The site on this target, an ABC transporter ATPase from Bacteroidota, poses a mixed chemical problem: valine, leucine and proline side chains lie among glutamates, asparagines and exposed backbone groups. A binder has to cover nonpolar surface without stranding polar atoms. Everything said here about structures and binding is computed, not measured.

Target sequence: MYLPIEQMPDHSRVWVYQANRPFTAPETQAIQDYLAPALTQWAAHGAGLNASFEIRFQQVIVIAVDETVNAASGCSIDASTRWFKEMGANLGIDFFDRSTAVVVGEELTLIPLAALKNNPLLSSSTPIIPLQTESLGAYRAGWLQAANTTWLQRYFA

Starting 66-residue minibinder: SPQERELARLLRALSDLEPLMEHFVRVVKERGLGSRENREEFAAVAQVLSRAHAKLMRKIGEVLAQ

The binder presents two helices. Its Leu20, Val27, Glu41, Val45, Val48, Leu49 and Ala52 lie against the target's Val104, Pro120 and Leu121. His23 and Arg31 hydrogen-bond to the backbone of the target loop carrying Pro120, while Arg9, Lys55 and Lys59 form salt bridges with the target's Glu106 or Glu107. Each mutant is built from and compared with the template, the best design so far. Substitutions always refer to the binder.

## Mutant 1: F24K

F24K makes the design far less likely to bind, by the model. Phe24, in helix 1, only grazes the target's Pro120, yet with lysine the model cannot place the binder reliably. The ring may support the binder's own packing, or a charge may be unwelcome beside this nonpolar loop.

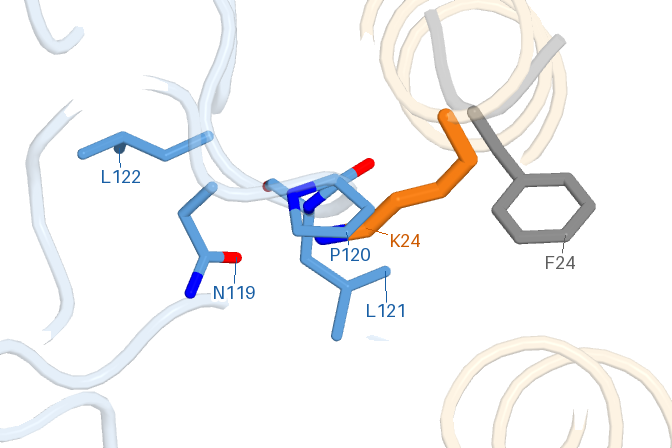
F24K overlaid on the template's pose near target Pro120 and Leu121, with the old side chain gray, the new one orange and target residues blue. The close-ups each come from a single predicted structure, whose polar contacts are dashed; a bond that most other predictions lack is treated as absent in the text.

## Mutant 2: R31T+E41G+A52L

The predicted effect of R31T+E41G+A52L is strongly negative, and no dependable complex emerges. Threonine is probably too short to reach the target's Asn118 backbone as Arg31 does. In helix 2, glycine removes the side chain resting on target Pro120, and leucine may crowd target Val104. Their separate contributions are unknown.

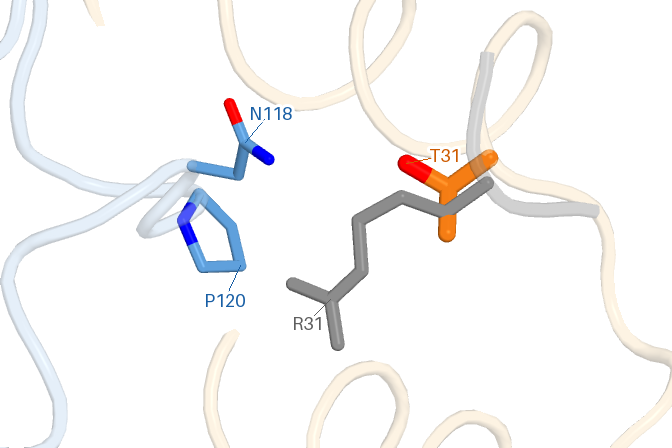
R31T overlaid on the template's pose, with target Asn118 and Pro120.

## Mutant 3: A13L+F42R+L49K

With A13L+F42R+L49K, binding is much less likely by the model, which finds no convincing placement. Ala13 originally meets the target's Gly105, Phe42 skims its Pro120, and Leu49 lies against its Leu121. Putting two positive charges into the nonpolar face of helix 2 is a plausible cause.

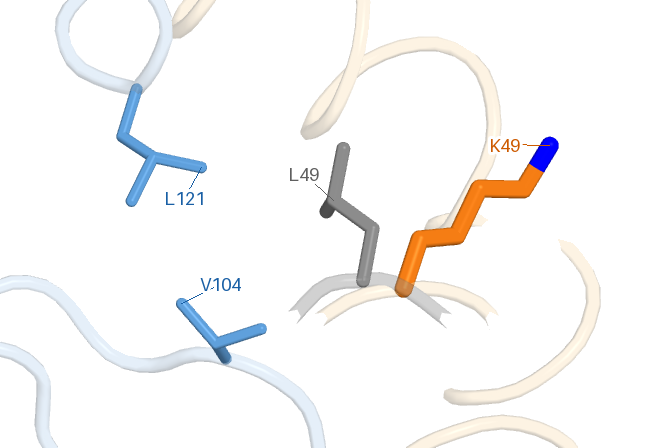
L49K overlaid on the template's pose, with target Val104 and Leu121.

## Mutant 4: L10M

L10M has an essentially neutral predicted effect. Like leucine, methionine at this helix 1 position only brushes the target's Glu106. Elsewhere, the binder's Arg9 loses its salt bridge to Glu106 and its Arg51 gains one to Glu107, among other small rearrangements. The template stays unchanged.

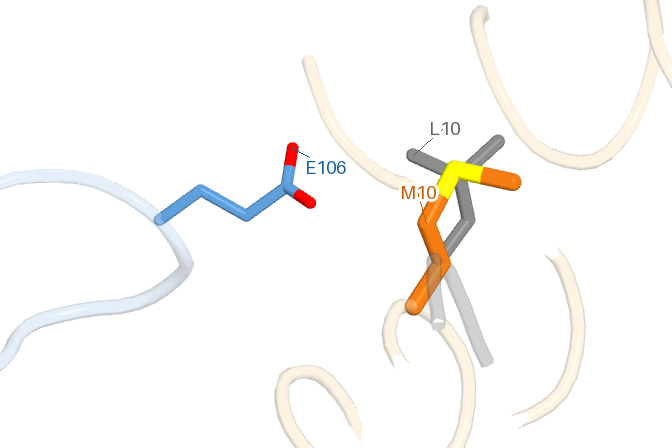
L10M beside target Glu106.

## Mutant 5: L20I+F24Y+L49A

L20I+L49A together with F24Y has a large negative predicted effect, leaving the binding geometry uncertain. Leu20 and Leu49 converge from opposite helices on the target's Leu121, and Leu20 also covers its Val104. Branching one side chain differently and truncating the other may loosen this cluster, while Tyr24 adds a hydroxyl near target Pro120.

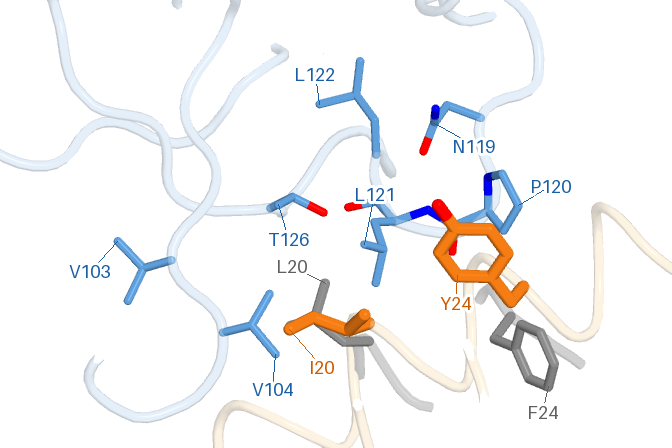
L20I and F24Y overlaid on the template's pose, with target residues including Val104, Pro120 and Leu121.

## Mutant 6: R9A+R31T+K59H

By the model, R9A+R31T+K59H is far less likely to bind and has no well-defined pose. It replaces Arg9 and Lys59, the partners of the target's Glu106, along with the arginine that reaches its Asn118. Alanine and a mostly neutral histidine are poor partners for a carboxylate, so both ends of the interface probably weaken.

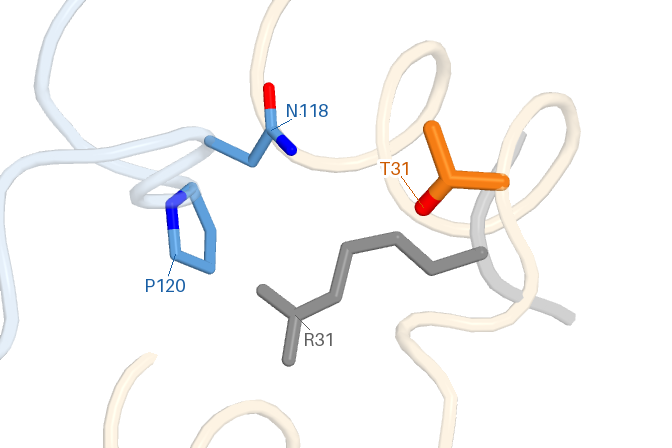
R31T overlaid on the template's pose, near target Asn118 and Pro120.

## Mutant 7: E41D+F42Y+K55L

For E41D+F42Y+K55L, the predicted effect is sharply negative, with no trustworthy placement. Aspartate offers less carbon than Glu41 for contact with the target's Pro120, and Tyr42 brings a hydroxyl near the same loop. Leucine cannot form the salt bridge from Lys55 to target Glu107. Any of these could contribute.

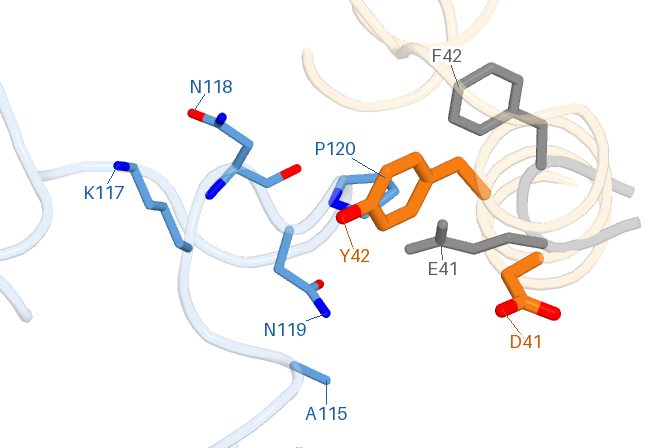
E41D and F42Y overlaid on the template's pose, with target Ala115 and Lys117 through Pro120.

## Mutant 8: L10T+F42L+K55I

L10T+F42L+K55I is much less likely to bind, according to the model, which fails to settle on a complex. Leu10 and Phe42 have only marginal target contacts, whereas replacing Lys55 removes the charge paired with target Glu107. Threonine and isoleucine also branch close to the backbone, which may destabilize the helices.

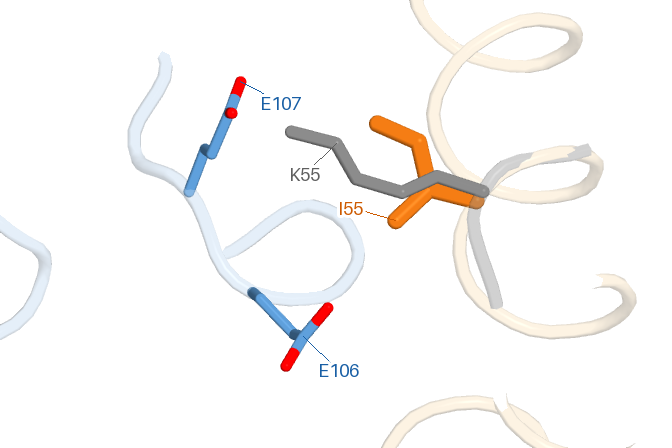
K55I overlaid on the template's pose, with target Glu106 and Glu107.

## Mutant 9: V45A

The predicted effect of V45A is positive, and this mutant becomes the template. Alanine keeps valine's contacts with the target's Pro120 and Leu121. The binder's Val48 now reaches Leu121 too, although Lys59 no longer packs against target Glu106. The smaller, helix-favoring residue probably lets helix 2 sit more snugly against the loop.

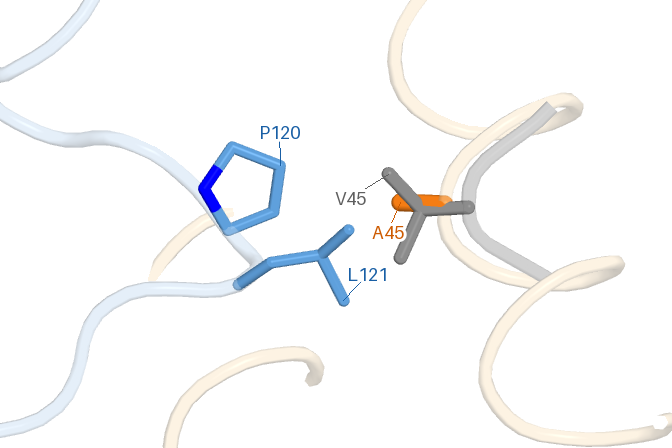
V45A against target Pro120 and Leu121.

## Mutant 10: A13Y+L20Q+V48K

A13Y+L20Q+V48K is more likely to bind, by the model, and is carried forward as the template. Tyr13 extends the contact at the target's Gly105 to Glu106. Gln20 gives up leucine's packing on target Val104 but stays against Leu121 and hydrogen-bonds to the backbones of Val103 and Leu121. Lys48 leaves Val104 and Leu121 for target Thr109, and Lys59 regains its packing on Glu106.

Glutamine's amide can both donate and accept hydrogen bonds, which suits backbone groups that leucine cannot satisfy. That is an attractive explanation, but the gain belongs to the three substitutions together.

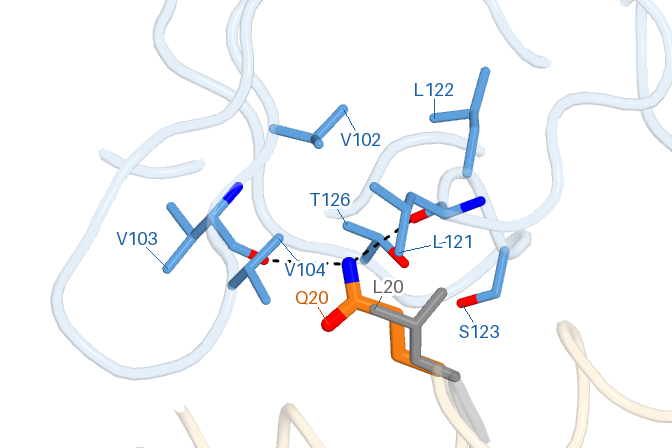
L20Q among target residues including Val103, Val104 and Leu121.

## Mutant 11: A46G

A46G leaves the design far less likely to bind, by the model, with no reliable pose. Ala46 has no stable contact with the target, so the interface does not explain the loss. Glycine's flexibility may weaken helix 2 immediately beside Ala45.

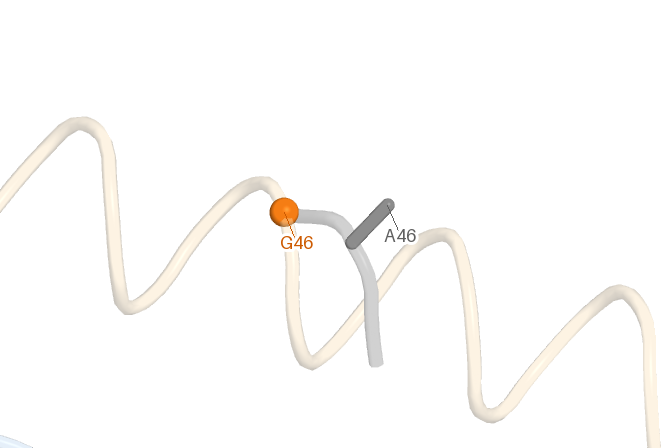
A46G overlaid on the template's pose, with no target residue close enough to draw.

## Mutant 12: R26K+L33V+G34D

R26K+L33V+G34D makes little predicted difference and is not retained. Position 26 lies in helix 1, and positions 33 and 34 in the connecting loop. None holds a lasting target contact before or after substitution, consistent with their tolerance.

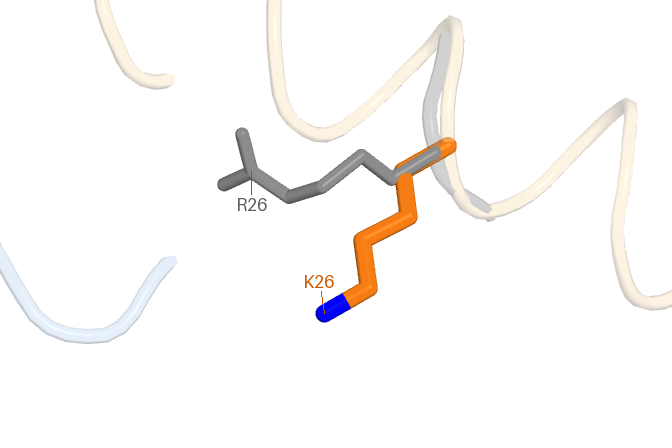
R26K, with no target residue near enough to show.

## Mutant 13: E41D+A52L+K59H

A strongly negative predicted effect follows E41D+A52L+K59H, and the binder's position becomes uncertain. These helix 2 substitutions shorten the side chain on the target's Pro120, enlarge the one on its Val104, and replace a lysine paired with its Glu106. Each also appears in an earlier unfavorable mutant, but never alone.

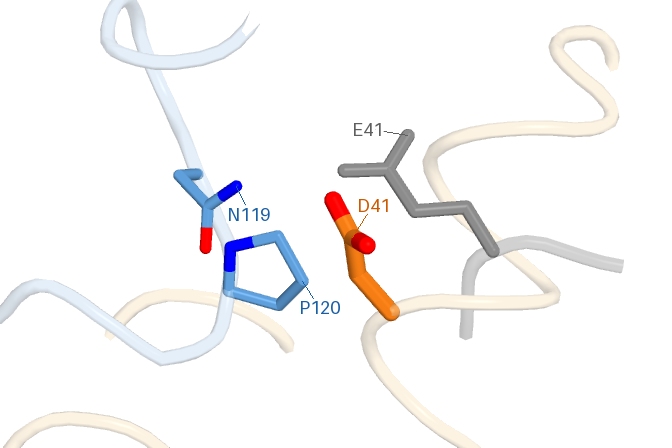
E41D overlaid on the template's pose, with target Asn119 and Pro120.

## Mutant 14: H23M+E41Y+A52S

H23M+E41Y+A52S is less likely to bind, by the model. Met23 preserves histidine's packing on the target's Pro120, Leu122 and Ser123, but loses the hydrogen bonds to the Asn119 and Leu122 backbones. Tyr41 and Ser52 keep their packing and add hydrogen bonds to target Asn119 and the Val104 backbone, respectively. However, the binder's Arg31 releases Asn118, Gln20 stops packing on Leu121, and Ala45 leaves Pro120. The new bonds apparently do not compensate for a looser grip on the loop.

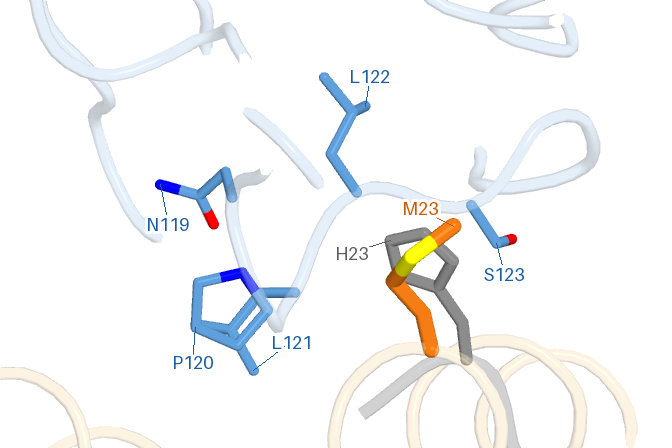
H23M beside the target loop from Asn119 to Ser123.

## Mutant 15: Y13H+D16F+L49A

The predicted effect of Y13H+D16F+L49A is negative, and the binder shifts on the target. His13 hydrogen-bonds to the target's Gly105 backbone and touches its Phe57, Glu106 and Leu144. Phe16 extends aspartate's contact with target Pro127 to Leu144, Gln145 and Ala146.

Meanwhile, Ala49 loses the contact with target Leu121, Gln20 loses its hold on the same residue, and Arg9 parts from Glu106. The binder's Arg5 also approaches the like-charged target Arg140. New peripheral contacts seem a poor exchange for the central ones.

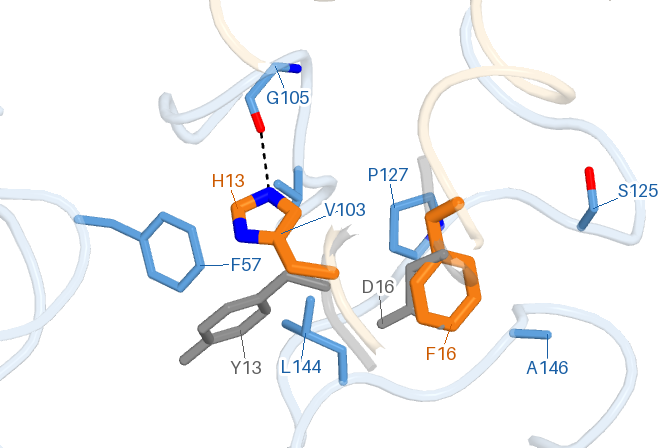
Y13H and D16F, with the old binder overlaid on the new pose, near target Phe57, Gly105, Pro127 and Leu144.

## Mutant 16: Q20L+K48N+L56F

By the model, Q20L+K48N+L56F is far less likely to bind and lacks a credible pose. Leu20 cannot make glutamine's hydrogen bonds to the target backbone, Asn48 may fall short of target Thr109, and Phe56 adds bulk against target Glu106. Since the starting design accommodates Leu20, that reversion alone need not explain the loss.

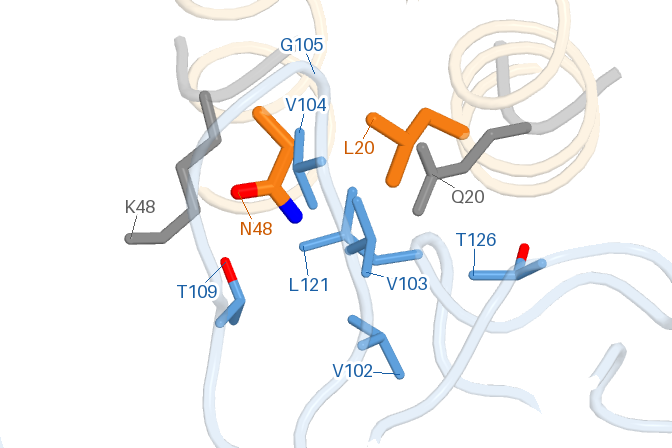
Q20L and K48N overlaid on the template's pose, with target residues including Val103, Thr109 and Leu121.

## Mutant 17: A54S

A54S leaves the predicted likelihood of binding about the same, and the template stands. Neither alanine nor serine at this helix 2 position makes a persistent target contact.

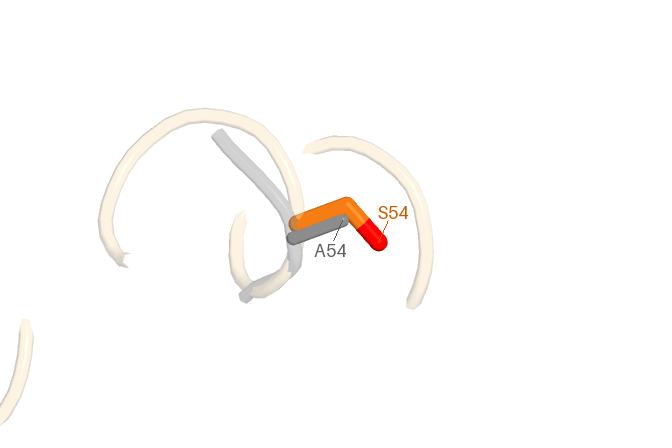
A54S, with no target residue within drawing range.

## The resulting design

The best design overall is mutant 10, which carries A13Y+L20Q+V45A+V48K. By the model, it is far more likely to bind than the starting design, and its interface is predicted with confidence.

Final sequence: SPQERELARLLRYLSDLEPQMEHFVRVVKERGLGSRENREEFAAAAQKLSRAHAKLMRKIGEVLAQ

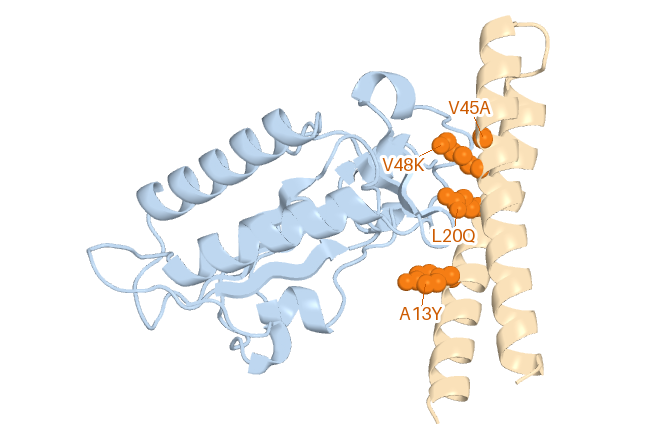
The whole final complex, with the target pale blue, the binder pale orange and side chains that differ from the start as orange spheres.

## What the target wants

The predictions favor close packing around the target's Pro120 and Leu121. The binder supplies this through a small Ala45, nonpolar Phe24, Val27, Phe42 and Leu49, and the carbon chain of Glu41, with a compact Ala52 against target Val104. They also favor side chains that hydrogen-bond to the target's backbone: Gln20 to Val103 and Leu121, His23 to Asn119 and Leu122, and Arg31 to Asn118.

Along the target's strand and acidic turn, the favored binder pairs Arg9 and Lys59 with Glu106, packs Tyr13 and Leu56 against it, and rests Lys48 on Thr109.

The clearest things to avoid, each tested alone, are lysine at binder position 24 and glycine at 46. Evidence from combined substitutions also argues, less firmly, against charging or truncating Leu49, placing leucine at 52, shortening Glu41, and replacing His23, Arg31, Lys55 or Lys59 with side chains that cannot make their polar contacts.